# A helical minibinder against a polymerase beta nucleotidyltransferase domain

The surface covered by this binder ran across several beta strands of the target and onto the neighbouring helices and loops, mixing exposed aromatic and aliphatic side chains with acidic ones. The target was a polymerase beta nucleotidyltransferase domain-containing protein from Candidatus Collierbacteria, and its sequence here may represent just one domain. The binder, 66 residues long, lay against it with two helices.

Target sequence: MRTHKAPNPQLMAYFEKEILPLVPYELKTFDDRLNLAGLPQRKYFLFGSFAEGKPSLRSDVDVAVVFDDLEIVLSSAFYGLLGEKGMLTRIKGARVEMTLFDEDDIEIMRHENPGIREIKAERENISPERLG

Starting binder sequence: MLTEEEKEELLEMRKELVREMLDFQKRSWREIANAKSEEERERLFDEFKATKRKYDEEFDRIEARL

Structure prediction before any mutation:
């Protein structure tokens, strides 16, 4: 037996239906804080086990926050947004964890994991009938 | 409550911690990209996540003192 954690397709379906549509919403909040801090342009990508389609029960939803150059981030007031308090949030109890990348990092990871995909930090249209 | 000297030392500790974390992350990505098997890649990713959490917890401890 080579793996100790089998993929959980029910967890993946739940993620795609219930969690993933809300990720842009949470990212918009985070992104607004970065704008207020005056940080340069960035992109967001889903990575990790959910991007690969093989999450386990202990998997986080992993989001890469990609800047052109991480040195500019280290020289800014961004420090107050780091750590678990700034880089971890929850959507319906699921842990959503942000990780800082530069463009070289994300290119390496995308080459090895074709499931990695960009997520826009934008408000999505959420149908009111789902609120009932 | 903090003196200026104490605050400056905490800010320097915070800066060094973040630099160490980012250096660690870059090494981890190279190791993960060079993994020889899916099992090794999963193990390396799990180790990365555990270590990153430790860095984040240490960062929060420093921030709580500021």
């Amino acid at each position: 037996m080579r793996t100790h954690k089998a993929p959980n397709p029910q967890l993946m379906a739940y993620f795609e239906k219930e969690i993933l549509p809300l990720v842009p919403y949470e990212l918009k909040t985070f992104d607004d804080r970065l704008n207020l801090a005056g940080l340069p342009q960035r992109k967001y990508f889903l990575f990790g086990s959910f991007a690969e389609g093989k999450p386990s029960l202990r998997s986080d939803v992993d989001v890469a926050v990609v800047f052109d150059d991480l040195e500019i981030v280290l020289s800014s007031a961004f420090y107050g947004l780091l750590g678990e308090k700034g880089m971890l949030t929850r959507i319906k109890g699921a842990r959503v964890e942000m990780t800082l990348f530069d463009e070289d990092d994300i290119e390496i990871m995308r080459h090895e994991n074709p499931g990695i995909r960009e997520i826009k930090a934008e408000r999505e249209n959420i149908s009111p009938e789902r609120l009932g | 409550m903090l003196t200026e000297e104490e605050k400056e030392e905490l800010l320097e500790m915070r800066k060094e911690l973040v630099r160490e974390m980012l250096d660690f992350q870059k090494r981890s990505w190279r190791e993960i990209a060079n993994a020889k098997s899916e099992e090794e890649r999963e193990r390396l990713f799990d180790e990365f996540k555990a270590t990153k959490r430790k860095y984040d917890e240490e960062f929060d401890r420093i921030e709580a003192r500021l």

All structures and binding effects described here were predicted by computation, and none was measured. A script chose the mutations, and each variant was built on and compared with the working design, meaning the best one up to that point.

## The start of each helix

The first variant was R14K+E39R. In helix 1, binder R14 rested against target Y79, while binder E39 in helix 2 had no steady partner. Predicted affinity was essentially unchanged, and the starting sequence remained the working design. K14 still lay on target Y79, and R39 found no lasting contact. A conservative exchange and a charge reversal outside the contact surface probably gave the target little to distinguish.

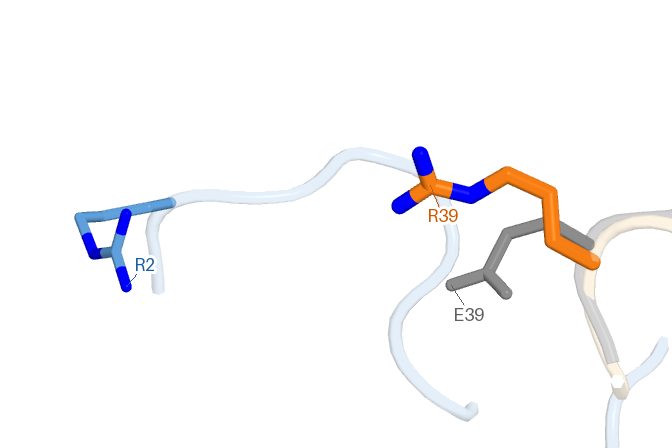
The E39R mutation near target R2, with the old side chain in gray, the new one in orange and the target in blue. Dashes in these pictures mark polar contacts in a single prediction; the discussion ignores those that don't recur across predictions.

## Helix 2 at the target's F47 loop

F45Y+F48R altered neighbouring aromatic residues of the binder. F45 sat against target F47 and G48, and F48 just grazed target T99. The modelled interface deteriorated sharply. The binder shifted, with Y45 leaving target F47 and hydrogen bonding to target E52 and the S49 backbone. R48 still only brushed target T99, and binder K52 lost its hydrogen bond to the target M98 backbone. Polar groups may have been costly beside this nonpolar patch, though the pair alone could not show which mutation mattered more.

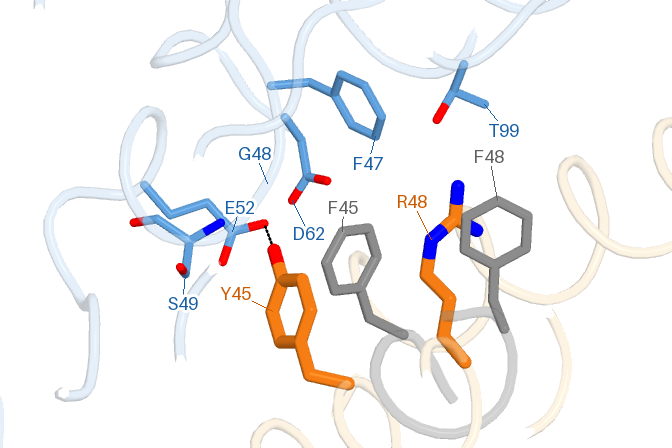
F45Y+F48R with target F47, G48, S49, E52, D62 and T99.

F45Y was then made alone, adding just a hydroxyl to the ring that met target F47 and G48. Predicted affinity was lower, so phenylalanine stayed. Y45 kept target F47 and hydrogen bonded to target D62, but lost G48. In both tyrosine variants, the new hydrogen bonding apparently failed to repay the cost of desolvating and accommodating the hydroxyl. The milder loss here suggested that F48R had added damage of its own.

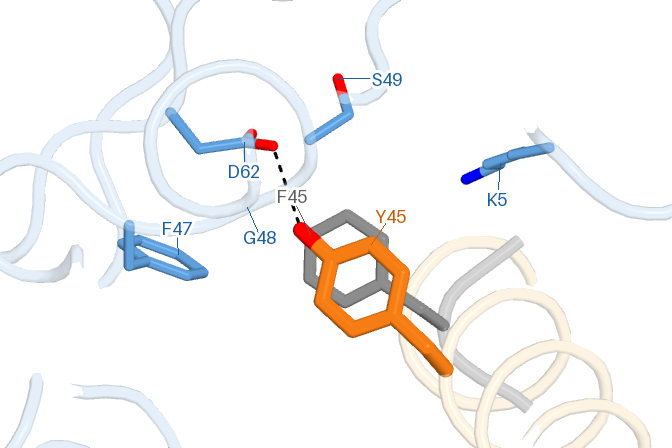
F45Y among target K5, F47, G48, S49 and D62.

## Beside target Y79

Farther along helix 2, F59L replaced a ring that touched target Y79, L82 and G83. The mutation was computed to be favorable and entered the working design. L59 retained only target Y79, but contacts appeared elsewhere: binder R14 hydrogen bonded to the target S76 backbone, binder K15 met target L74, and binder F48 reached target F101. The smaller side chain may have let both helices settle more comfortably, outweighing its local losses.

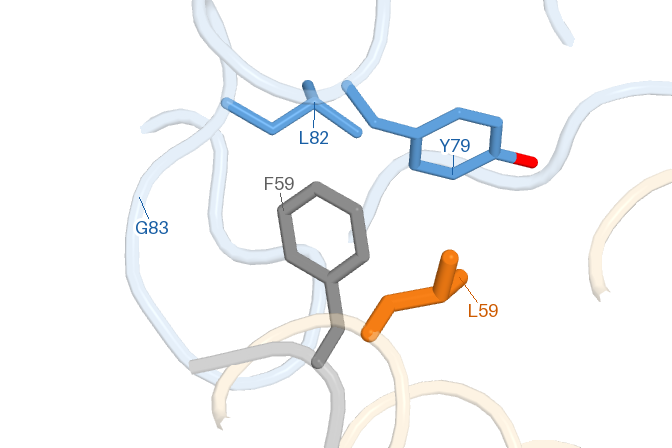
F59L beside target Y79, L82 and G83.

## The target's strand and its acidic flanks

K26S shortened a helix 1 lysine that formed salt bridges with target D102 and D105. Predicted affinity was much lower. The binder could no longer be placed reliably, so no new contacts could be read. Serine has neither the reach nor the charge of lysine, and the likeliest explanation was that these target carboxylates needed a positive partner.

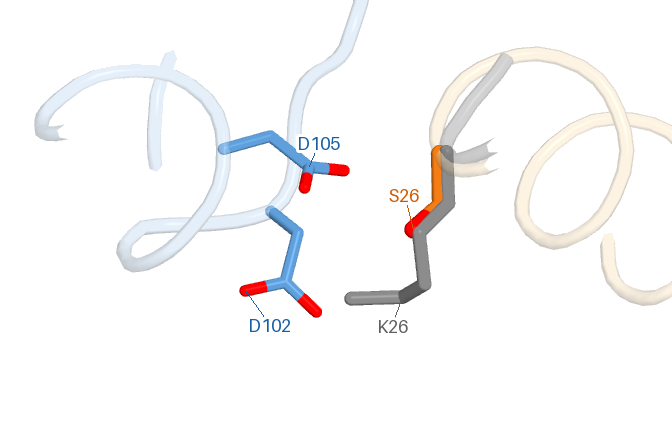
K26S near target D102 and D105, with the variant superimposed on the earlier design's pose.

W29R+K52N changed a residue in each helix. Binder W29 lay against target F47, F101 and M109. Binder K52 paired with target E97, hydrogen bonded to the M98 backbone and ran alongside T99. The combination was computed to be strongly unfavorable, and it left no dependable binding geometry. Putting a charge into a hydrophobic patch and withdrawing one from an acidic partner were both plausible causes, and their effects could not be separated.

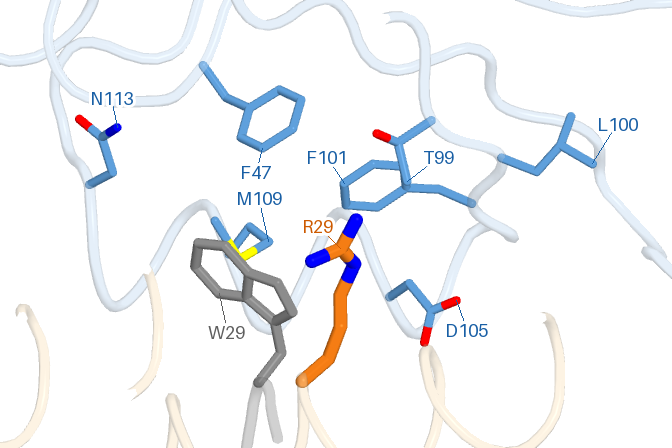
W29R with surrounding target residues, including F47, F101, D105 and M109.

## Around target Y79, K85 and D60

D56I+D60S removed two binder carboxylates. D56 touched target K85 and sat near the like charge of target E97, while binder D60 contacted target E84 and hydrogen bonded to the K85 backbone. Predicted affinity hardly moved, and neither mutation was kept. I56 nestled against target Y79, K85 and G86, but S60 had no stable contact, and binder K52 lost its bond to the target M98 backbone. The gains and losses may have cancelled.

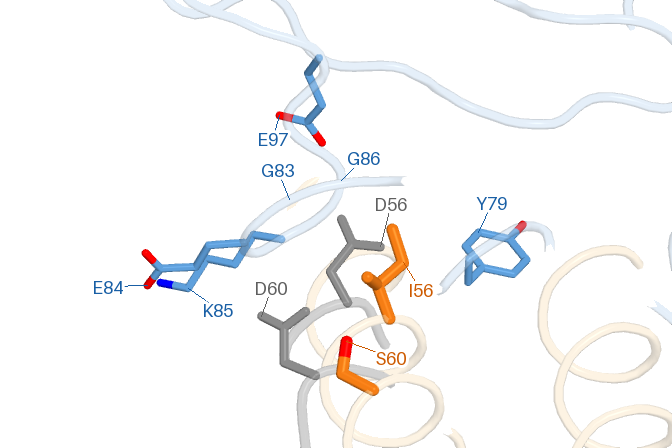
D56I+D60S with target Y79, G83, E84, K85, G86 and E97.

In helix 1, M21I replaced a methionine that reached target Y79. The modelled interface deteriorated. I21 made no consistent contact with the target. Although both side chains are hydrophobic, the shorter, beta-branched isoleucine probably could not span a gap that flexible methionine could.

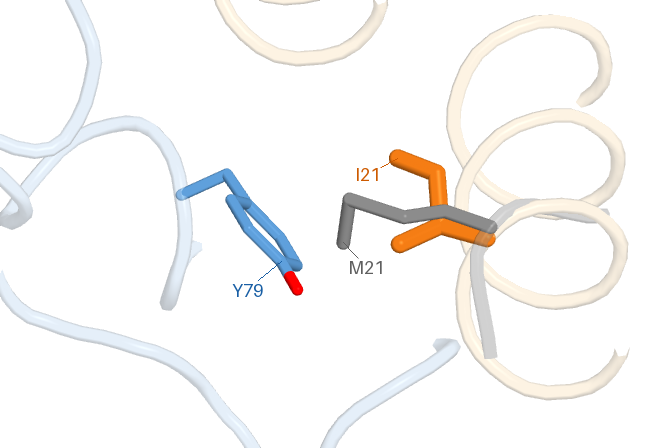
M21I opposite target Y79.

R53I exchanged a binder arginine that had only a glancing contact with target D60. It was computed to be neutral and was not carried forward. I53 did not engage the target, and the arginine seemed to have contributed little in this working design, despite the nearby acid.

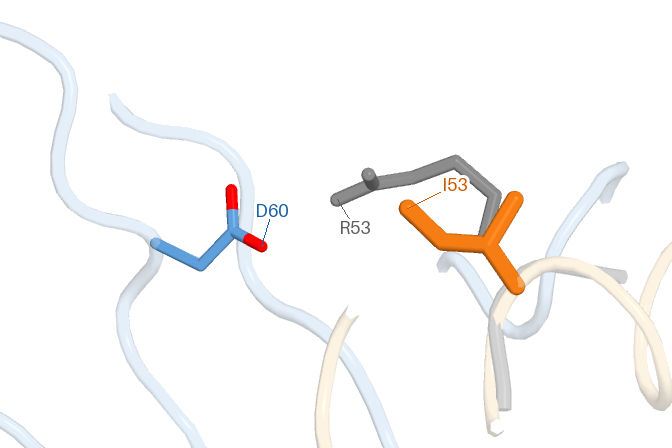
R53I near target D60.

## From the target's N-terminus to F101

Next came E42N+F48W. Binder E42 lay against target H4 and K5 and hydrogen bonded to the K5 backbone, while binder F48 touched target F101. Predicted affinity was higher, and both mutations joined F59L in the working design. N42 had no steady partner, whereas W48 spread across target F47, T99 and F101, and binder K49 gained close contact with target E97. Fuller coverage by the large indole was an attractive explanation, but neither mutation was tested alone, and removing the glutamate might also have helped.

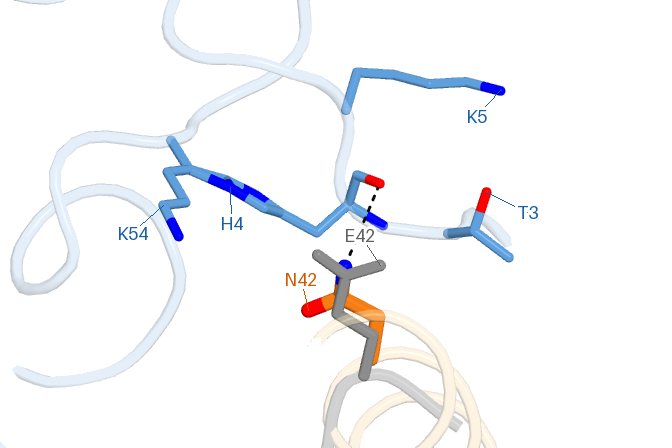
E42N with target T3, H4, K5 and K54.

Q25A trimmed a binder glutamine that hydrogen bonded to the backbone of target L100. The modelled interface was about as good as before, and the working design kept glutamine. A25 lost the hydrogen bond but touched target F101, as Q25 had. The bond perhaps offered little net benefit, as often happens when polar groups trade water for one another.

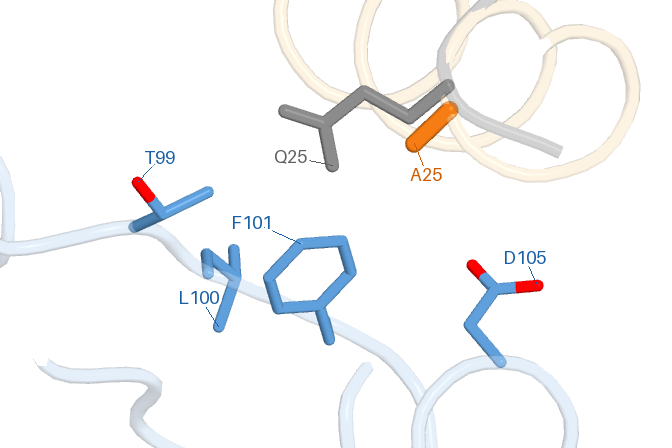
Q25A beside target T99, L100, F101 and D105.

In N42Q+K52S, binder N42 had no regular contact to lose. Binder K52 formed a salt bridge with target E97 and hydrogen bonds with target T99 and the M98 backbone. This variant was computed to be unfavorable. Q42 remained unengaged, and S52 merely skimmed target T99. The contacts pointed to loss of the lysine as the likely cause, consistent with the earlier variant containing K52N, although neither isolated that position.

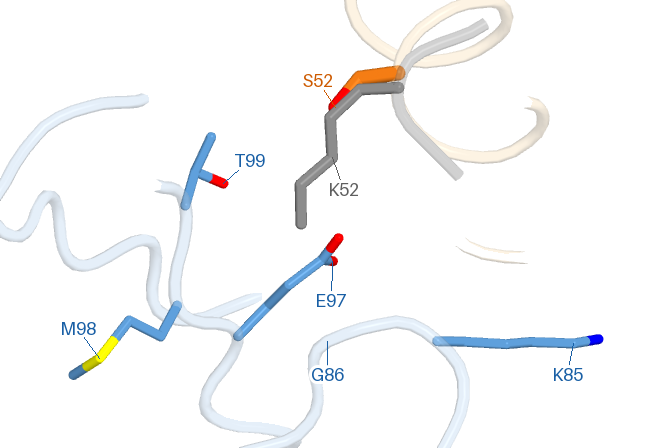
K52S with target K85, G86, E97, M98 and T99.

## The target's helical edge, L70 to G80

Near the binder's C-terminus, E63Y replaced a glutamate lying against target Y79 and G80. There was no appreciable change in predicted affinity, so it was not adopted. Y63 kept those neighbours, added target A77 and hydrogen bonded to the target S76 backbone. The extra contacts did not explain the flat result, though interactions at an exposed rim may be worth little.

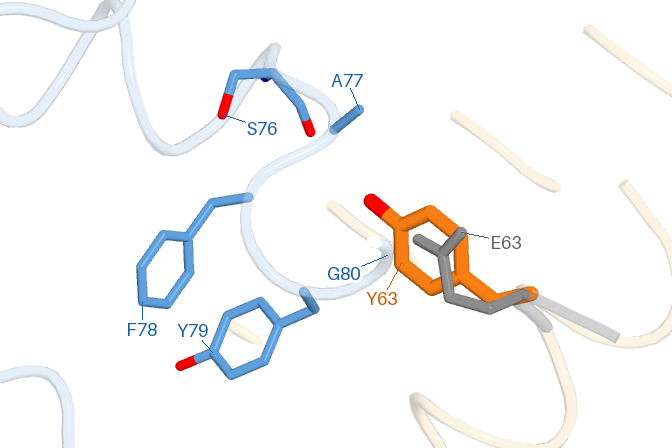
E63Y along target S76, A77, F78, Y79 and G80.

L22Y put a larger, more polar side chain where binder leucine met target L70 and L100. Predicted affinity was lower. Y22 kept target L70 but gave up L100, hydrogen bonding instead to target D105 and the D102 backbone. Binder K15 also lost target L74, and binder K52 lost its hydrogen bond to target T99. The ring probably fitted this aliphatic site poorly enough to disturb contacts some distance away.

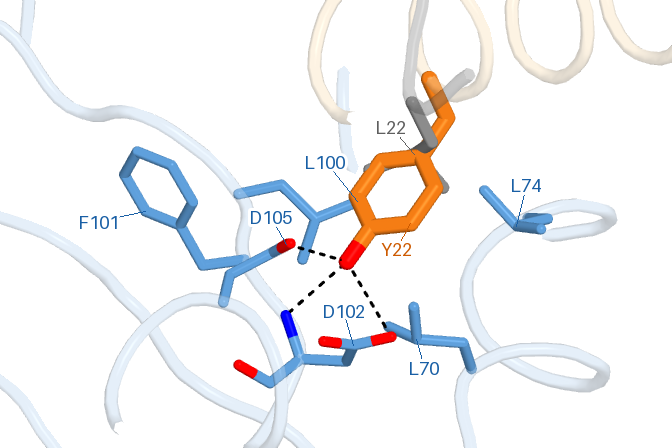
L22Y among target L70, L74, L100, F101, D102 and D105.

L59H revisited the binder leucine resting on target Y79. With histidine there, the modelled interface deteriorated. H59 still touched target Y79, but binder R14 and K52 lost their hydrogen bonds to the backbones of target S76 and M98, respectively. Since leucine had also outperformed phenylalanine, this position seemed to suit a compact aliphatic side chain better than a flat ring.

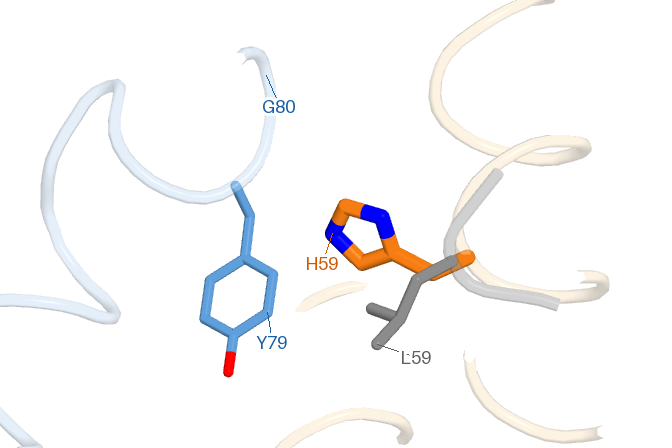
L59H beside target Y79 and G80.

## The target's N-terminal segment

D46Q neutralized a binder aspartate that made only marginal contact with target M1 and R2. Predicted affinity stayed about level, and the working design was unchanged. Q46 formed no persistent contact, suggesting that this position lay too far out to matter much.

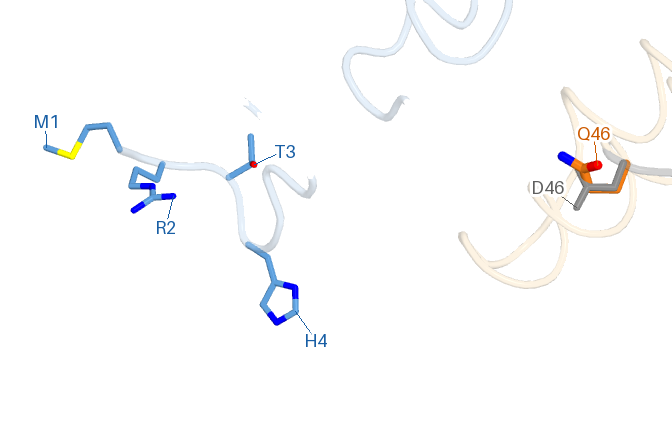
D46Q near target M1, R2, T3 and H4.

## The interface as a whole

The best design carried E42N+F48W+F59L. Its predicted affinity was much higher than that of the starting binder, and its interface was modelled with confidence.

Final binder sequence: MLTEEEKEELLEMRKELVREMLDFQKRSWREIANAKSEEERNRLFDEWKATKRKYDEELDRIEARL

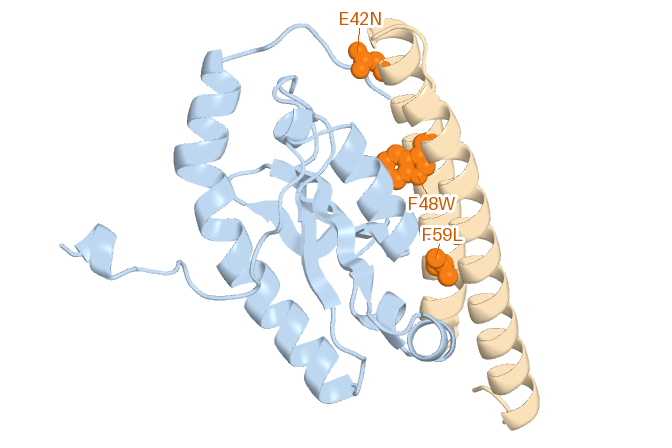
The whole final complex, with the target in pale blue, the binder in pale orange and the side chains changed by E42N+F48W+F59L as orange spheres.

The predictions favored a closely fitted hydrophobic centre. Binder W29, F45 and W48 together covered the target surface formed by F47, G48, T99, F101 and M109, although the evidence for each tryptophan came from paired mutations. Toward the target's helical edge, the preference was for non-aromatic side chains of suitable reach: leucine at binder position 22 against target L70 and L100, and methionine at 21 and leucine at 59 against target Y79.

Around that centre, the predictions favored long, positive side chains facing the target's acids. The clearest case was binder K26 with target D102 and D105, followed less certainly by binder K52 with target E97. Binder K49 also bridged target D60, D62 and E97, but was never varied. Binder positions 14, 25, 39, 46, 53, 56, 60 and 63 accepted the substitutions tried without a computed gain.

The changes to avoid, by these predictions, were shortening the binder's lysines at 26 and probably 52, introducing arginine into its aromatic cluster, placing isoleucine at 21 or a ring at 59, and trading nonpolar fit at 22 or 45 for the hydrogen bonds of a tyrosine.